Scientist: The target is RraB, a ribonuclease E inhibitor from Pseudoalteromonas, possibly just one domain of it. The binder is an antibody Fv, and each chain is numbered sequentially.

Target: MMEEFPNDDDGRTLKELAQYGIKTGSKIDIEFYCYAKDLTTAKSICDEKFVSDNYETDIFENEEADSSLESISVYFKKNVILNYENVINEQLELNRILSEFGTKCDGWGALIDSPNS

Starting VH and VL: VH: QVQLQESGPGLVKPSETLSLTCSISGVSVSDVLLSWIRQSPGKGLEWIGYIENGETTNYNPSLKSRLTISVDTSKNQFSLKITSVTAADTAVYYCASTQGGVTRLLVYWGQGTPVTVSS VL: EIVLTQSPATLSVSPGGRASLSCRASQSIENFLSWYQQKPGQAPRLVIYGAFFRATDISPRFSGSRSGTDFNLTISRMQSGDFAVYFCQQSYDDSWTFGQGTKLEIK

Co-folded model of the target and the binder:
């Protein structure tokens, strides 16, 4: 039976994941992300109590050898029961914090294992 | 902590049958998709076939007439047989599986076992 | 049969540089494209699935993109552990195929 998904970016992501068998109701690690204007901002976001209490975070600072300007990426990992309501609610809560830093969630994905050999 | 390990003879004579076994721990063979993949210097990575949930098989069409993939649920193993082998079947053979509940995606891999087809 | 054509065959990049690896599908495969990394003597390791999604513990320096049937893997700030062979793989239909690989080597 085909699952119905809302016609927005989050619904499309859920549909793509379902095609890999990652269905609504699965308990899985997901990762949200945003871009910060600089490293100081990224560290401040990660230090927010709500963020540190609810997510495992990481900061990616892109230093390009070819001189391109790229933003700082901030990642927020959390184990959730995967469904549209939970994904939307997590983003809404993150965006309350992120808006104070001039940014927002730009997307998310499910984390599938990749063990080193 | 899903782990896979290939085993079988490393040398097979032309025209004979290549037979390999993959032992799985950490998940039941009935709960995942399990696949054989081989790698040779001339062909790179080549998907051989899979068995899904211990029941449904799909084979690479180029090899299908010579392949059998089967499971032994009591030993939590699945196996590969390729008949009428030639030098073209010389490769490193991998078994791999999906993460439970996942399809289309090979996540856990064995270390690989080299097989040479030679007189 | 769905053919995946990778280019270039070999790409030389200095440490700290940026690599872009191409994989072109012979027909639409939607987003059913995965990227694997393989180091000498090791099995392939999943890096990207669904054209865009990083596997667990894969550095955000790795990103995937798609334009129609053209897919790219981009690796920023190349580190010593990133020099390896990269394969794309499609799982759109029941007859899975791999690209022939791109060897990413130190310049």
């Amino acid at each position: 039976m085909m699952e119905e998904f809302p016609n927005d970016d989050d619904g499309r992501t859920l549909k793509e994941l379902a095609q890999y068998g990652i269905k609504t109701g699965s308990k899985i690690d997901i990762e949200f992300y945003c871009y910060a204007k600089d490293l100081t901002t990224a560290k401040s976001i990660c230090d927010e109590k709500f963020v540190s209490d609810n997510y495992e975070t990481d900061i990616f600072e892109n230093e390009e050898a070819d001189s391109s300007l790229e933003s700082i990426s901030v990642y927020f990992k959390k184990n959730v029961i995967l469904n549209y309501e939970n994904v939307i609610n997590e983003q809404l809560e993150l965006n309350r914090i992120l808006s104070e830093f001039g940014t927002k969630c730009d997307g998310w994905g499910a984390l599938i294992d990749s063990p080193n050999s | 902590q899903v782990q896979l390990q290939e085993s079988g003879p490393g040398l097979v004579k032309p025209s004979e049958t290549l037979s390999l076994t993959c032992s799985i721990s950490g998940v039941s063979v009935s709960d995942v998709l399990l696949s054989w993949i081989r790698q040779s210097p001339g062909k790179g990575l080549e998907w051989i076939g899979y068995i899904e949930n211990g029941e449904t098989t799909n084979y690479n069409p180029s090899l299908k007439s010579r392949l059998t993939i089967s499971v032994d649920t009591s030993k939590n193993q699945f196996s590969l047989k390729i008949t009428s082998v030639t030098a073209a079947d010389t490769a490193v053979y991998y078994c791999a599986s999906t993460q439970g509940g996942v399809t289309r995606l090979l996540v856990y891999w064995g270390q690989g076992t080299p097989v040479t087809v030679s007189s | 049969e769905i053919v995946l054509t990778q280019s270039p065959a070999t790409l030389s990049v200095s440490p700290g540089g940026r690599a872009s690896l191409s994989c072109r599908a012979s027909q639409s495969i939607e987003n059913f494209l995965s990227w694997y990394q393989q180091k000498p003597g090791q099995a392939p390791r999943l890096v990207i699935y669904g054209a865009f999604f990083r596997a667990t513990d894969i550095s955000p320096r790795f990103s995937g993109s798609r334009s129609g049937t053209d897919f790219n893997l981009t690796i920023s700030r190349m580190q010593s552990g990133d020099f390896a062979v990269y394969f794309c793989q499609q799982s759109y239909d029941d007859s899975w195929t791999f690209g022939q690989g791109t060897k990413l080597e130190i310049k």

Where does the antibody sit?

Colleague: Across the target's helix bearing T13, E16, L17, Q19 and Y20, strand residues including E31 and F60, and the loop from L111 to S117. The structures and binding effects, however believable, are all computed rather than measured.

Scientist: The starting design is our template. What does VL R54L do in the opening round? That CDR-L2 arginine forms a salt bridge with the target's E31.

Colleague: Predicted affinity decreases. Leucine only grazes the target's Y75, and contacts gained elsewhere apparently cannot make up for the lost charge pair.

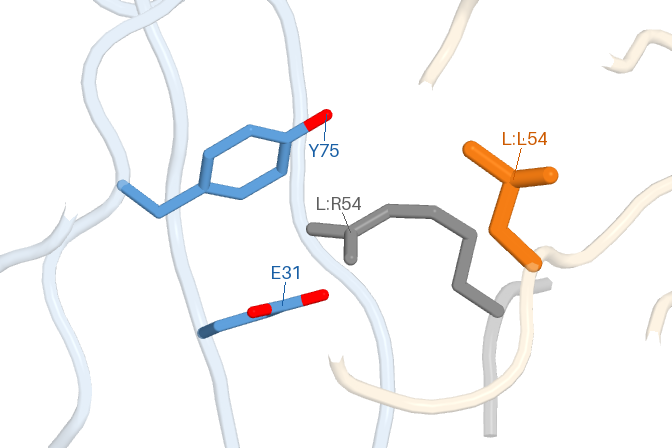
VL R54L beside target E31 and Y75, with the old side chain gray, the new one orange and target residues blue. Only one of the repeated predictions is pictured each time, with dashes for its possible hydrogen bonds; only those that persist from model to model count as bonds in the text.

Scientist: And VH L105A, in CDR-H3? The leucine rests against the target's Y20 and I112.

Colleague: It scores far below the template, with no reliable placement of the antibody. Alanine is probably too small to fill that hydrophobic space.

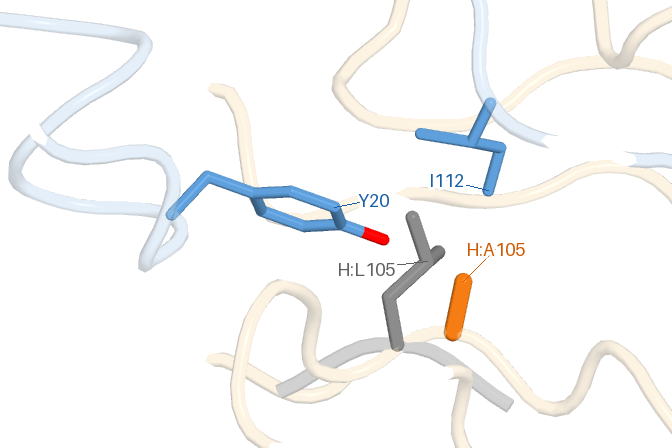
VH L105A with target Y20 and I112.

Scientist: What about VL T56S? This CDR-L2 threonine hydrogen-bonds to the backbone of target I112 through both its side chain and its main chain.

Colleague: The modelled interface improves, making this the template. Serine keeps only the main-chain bond but now touches target L111. Shedding the methyl group may let the loops fit more closely.

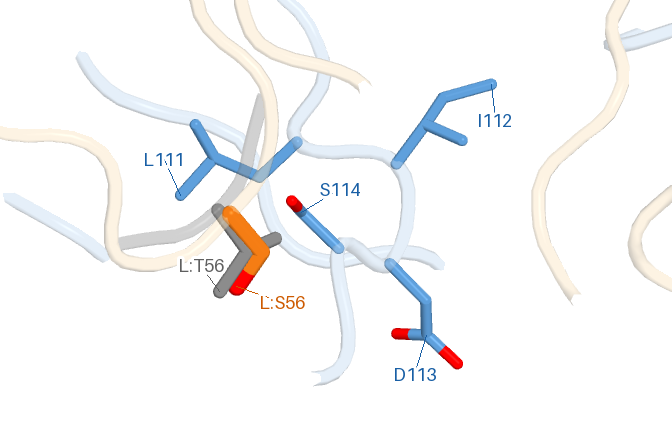
VL T56S with target L111 through S114.

Scientist: Suppose the leucine against target Y20 and I112 becomes aromatic, with VH L105Y?

Colleague: Predicted affinity is far lower, and no dependable binding geometry emerges. Taken with alanine, this suggests a space suited to leucine, where tyrosine is too bulky or polar.

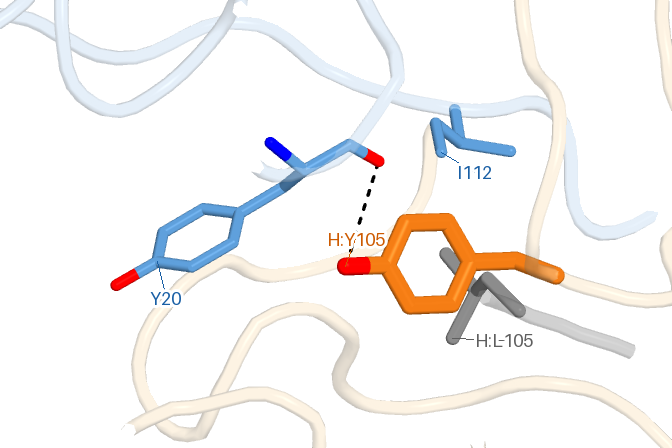
VH L105Y with target Y20 and I112.

Scientist: This round pairs VH R104L with VL R54K. In the target, R104 touches Y20 and hydrogen-bonds to Q19's backbone, while R54 pairs with E31.

Colleague: Predicted affinity is essentially unchanged, so the template stays. Leucine loses the hydrogen bond but still meets Y20, and lysine preserves the salt bridge. Each may retain what matters most, though opposing effects could also cancel.

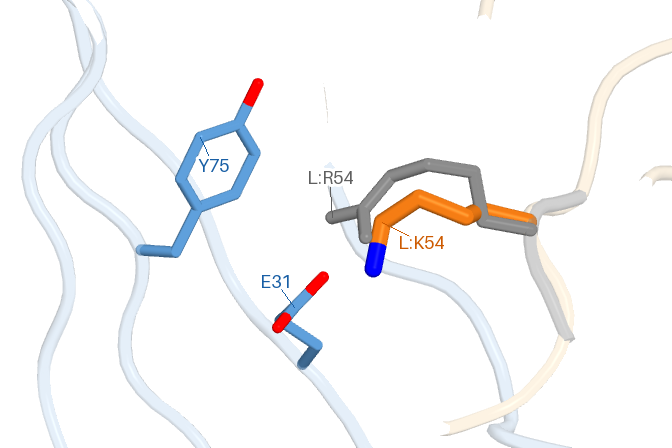
VL R54K with target E31 and Y75.

Scientist: How about VH T103S with VL Y49L? T103 lies against target Y20, with a backbone hydrogen bond between them. Framework Y49 contacts target L17, Y20 and I112 and hydrogen-bonds to A110's backbone.

Colleague: The pair is computed to be strongly unfavorable, leaving the antibody's position uncertain. Losing tyrosine's broad ring and hydroxyl is a plausible cause, but the serine could contribute.

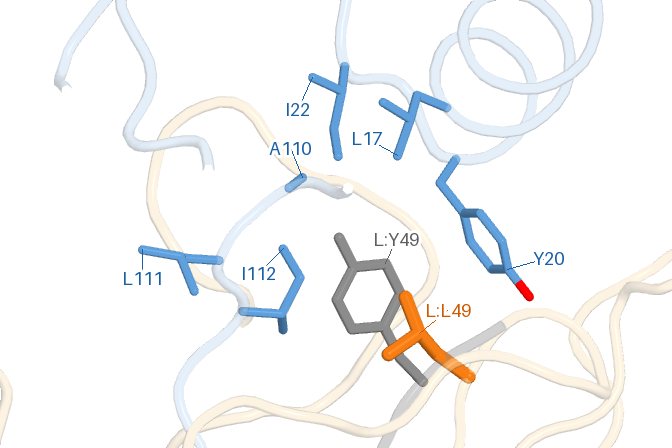
VL Y49L with target L17, Y20, I22 and A110 through I112.

Scientist: And VL S56P with VL S91G? S56 touches target L111 and bonds to I112's backbone; S91, in CDR-L3, just brushes target Y20.

Colleague: The modelled interface deteriorates sharply. Proline meets target I112, D113 and S114 but lacks the backbone bond, perhaps because it has no amide hydrogen to donate. Glycine makes no lasting contact, and VL R45 loses its hydrogen bonds to target S114 and N116. The replacements' effects cannot be separated.

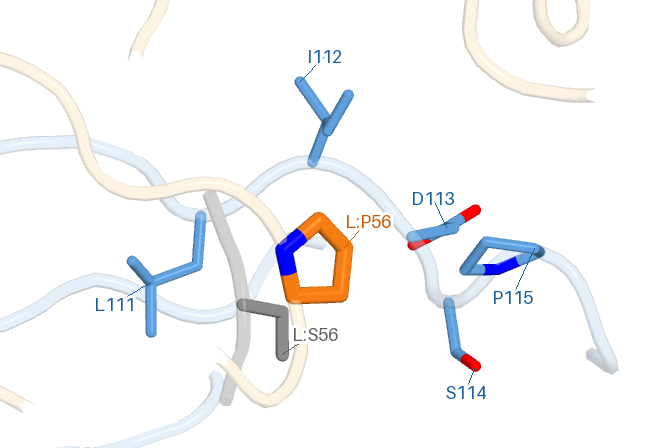
VL S56P with target L111 through P115.

Scientist: What happens with VH V102M? This CDR-H3 valine only skims the target's Y20, I22 and I112.

Colleague: Predicted affinity increases, and the template takes on the methionine. It settles against those same residues, presumably because its longer, flexible side chain reaches hydrophobic surface that valine leaves uncovered.

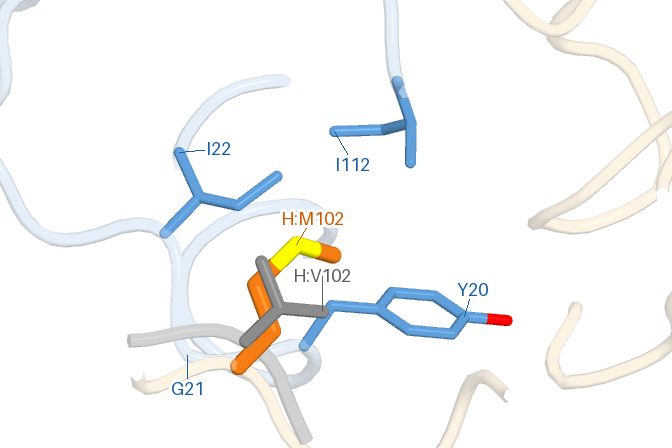
VH V102M with target Y20, G21, I22 and I112.

Scientist: On this template, what does VL R54L do to the arginine's pairing with target E31?

Colleague: The design scores below the template. The salt bridge disappears, leucine finds no stable partner, and VL D57 sits near the like-charged target D58. Since lysine keeps the bridge, positive charge seems to be what counts here.

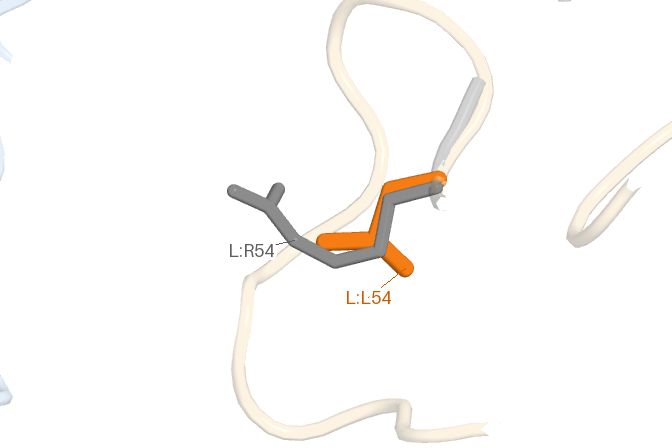
VL R54L, with the old binder laid onto the new pose and no target residue close enough to draw.

Scientist: And VH V107K, where the CDR-H3 valine leans on target D113?

Colleague: Predicted affinity decreases steeply. Lysine touches D113 without forming a salt bridge, and VL R45 loses its hydrogen bonds to target S114. An unpaired charge may be costly here, though the contacts don't fully explain so large a drop.

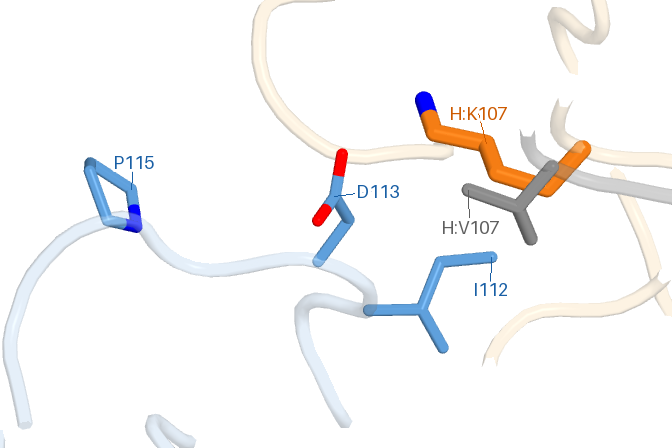
VH V107K with target I112, D113 and P115.

Scientist: In CDR-L1, what about VL E30K with VL F32I? E30 has no consistent target contact, while F32 lies against target Q19 and Y20.

Colleague: Together they are computed to be highly unfavorable. Lysine hardly reaches Q19, and isoleucine keeps the ring's partners, but VH T103 and VL Y49 lose their packing against Y20. The cluster around that tyrosine may loosen, through either replacement or both.

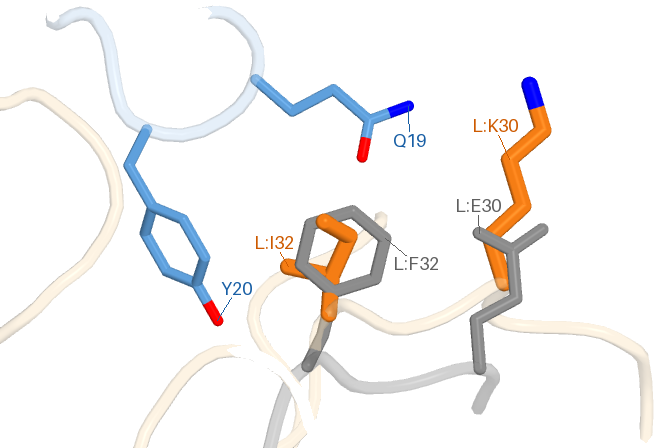
VL F32I and E30K with target Q19 and Y20.

Scientist: How does VH R104P fare with VL S91A? R104 bonds to target Q19's backbone and contacts Y20, which S91 lightly touches.

Colleague: Far below the template is where it scores. Proline still meets Y20 but loses the Q19 bond, alanine has no persistent contact, and VH M102 and T103 no longer nestle against Y20. Proline may distort CDR-H3, although both rounds that alter S91 also score poorly.

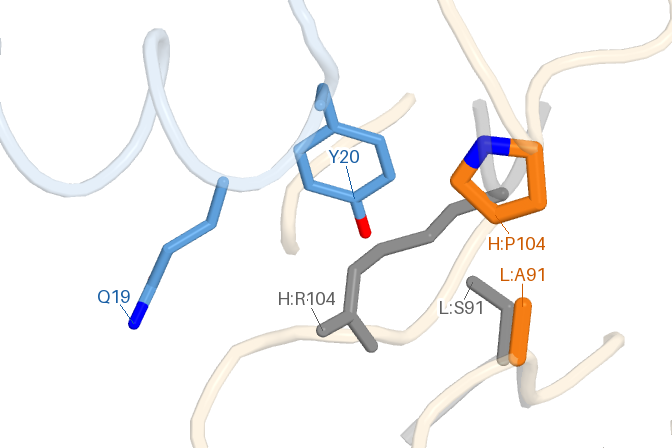
VH R104P and VL S91A with target Q19 and Y20.

Scientist: And VH V107Q with VL F52R? V107 contacts target D113, while F52, in CDR-L2, has no regular partner on the target.

Colleague: Predicted affinity is higher, and both replacements enter the template. Glutamine touches target I112 and hydrogen-bonds to D113's backbone, a bond lysine doesn't make. Arginine hydrogen-bonds to target T13 and forms a salt bridge with E16. Either new polar attachment could account for the gain.

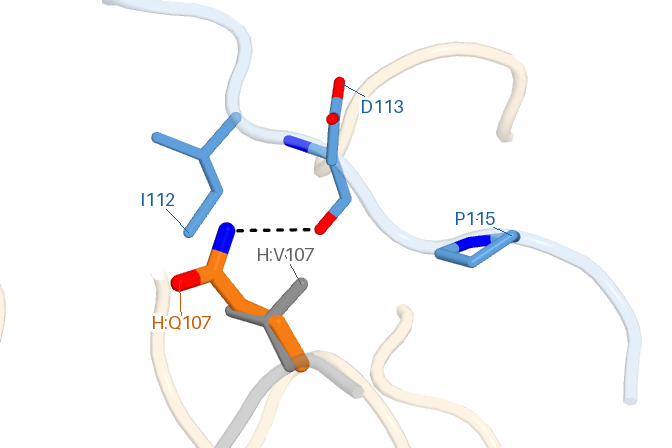
VH V107Q with target I112, D113 and P115.

Scientist: What about VL F53Y? This CDR-L2 ring covers target T13, E16, L17 and G109.

Colleague: It scores about level with the template, which is retained. Tyrosine trades packing against E16 for a hydrogen bond and keeps the other contacts. The bond perhaps only repays the cost of taking its hydroxyl out of water.

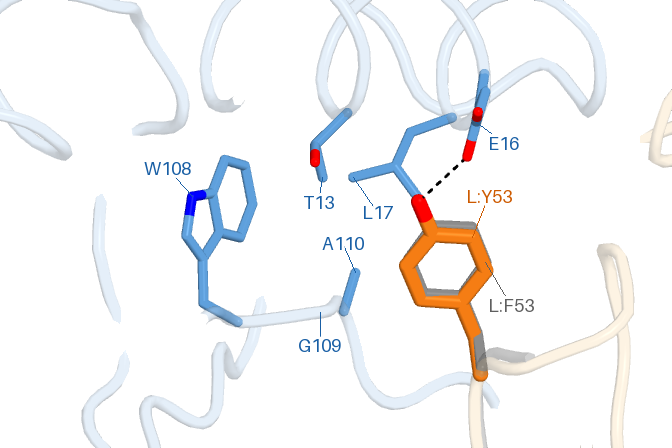
VL F53Y with target T13, E16, L17 and W108 through A110.

Scientist: Which design is best overall?

Colleague: The one carrying VH V102M and V107Q with VL F52R and T56S. Its predicted affinity is far higher than the starting design's, and its interface is modelled with confidence.

Final VH and VL: VH: QVQLQESGPGLVKPSETLSLTCSISGVSVSDVLLSWIRQSPGKGLEWIGYIENGETTNYNPSLKSRLTISVDTSKNQFSLKITSVTAADTAVYYCASTQGGMTRLLQYWGQGTPVTVSS VL: EIVLTQSPATLSVSPGGRASLSCRASQSIENFLSWYQQKPGQAPRLVIYGARFRASDISPRFSGSRSGTDFNLTISRMQSGDFAVYFCQQSYDDSWTFGQGTKLEIK

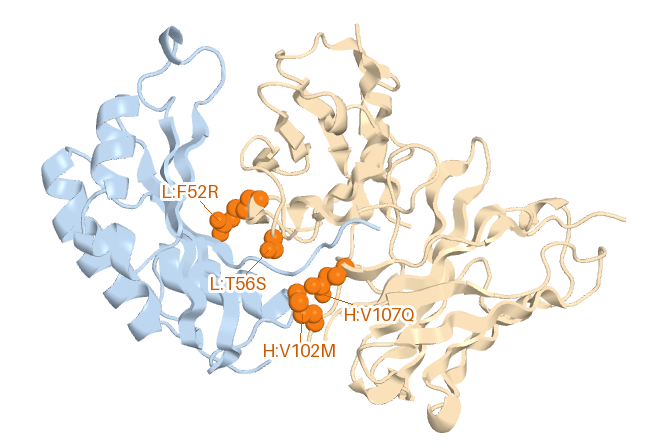
The final complex, with the target pale blue, the binder pale orange and side chains that differ from the start as orange spheres.

Scientist: So what does this target want from a binder?

Colleague: The predictions favor hydrophobic coverage of its Y20, I22 and I112, with methionine at VH 102 and leucine at VH 105. Aromatics at VL 32 and 49 look worth keeping, though that evidence comes from paired replacements, and either phenylalanine or tyrosine serves at VL 53. Around this core, they favor a positive charge at VL 54 for target E31, a small serine at VL 56 against the target's loop and, as a pair, VL R52 for target E16 and neutral VH Q107 for the backbone of target D113.

They argue against alanine or tyrosine at VH 105, leucine at VL 54 and lysine at VH 107. Less certainly, they also discourage proline at VH 104 or VL 56 and shrinking VL S91.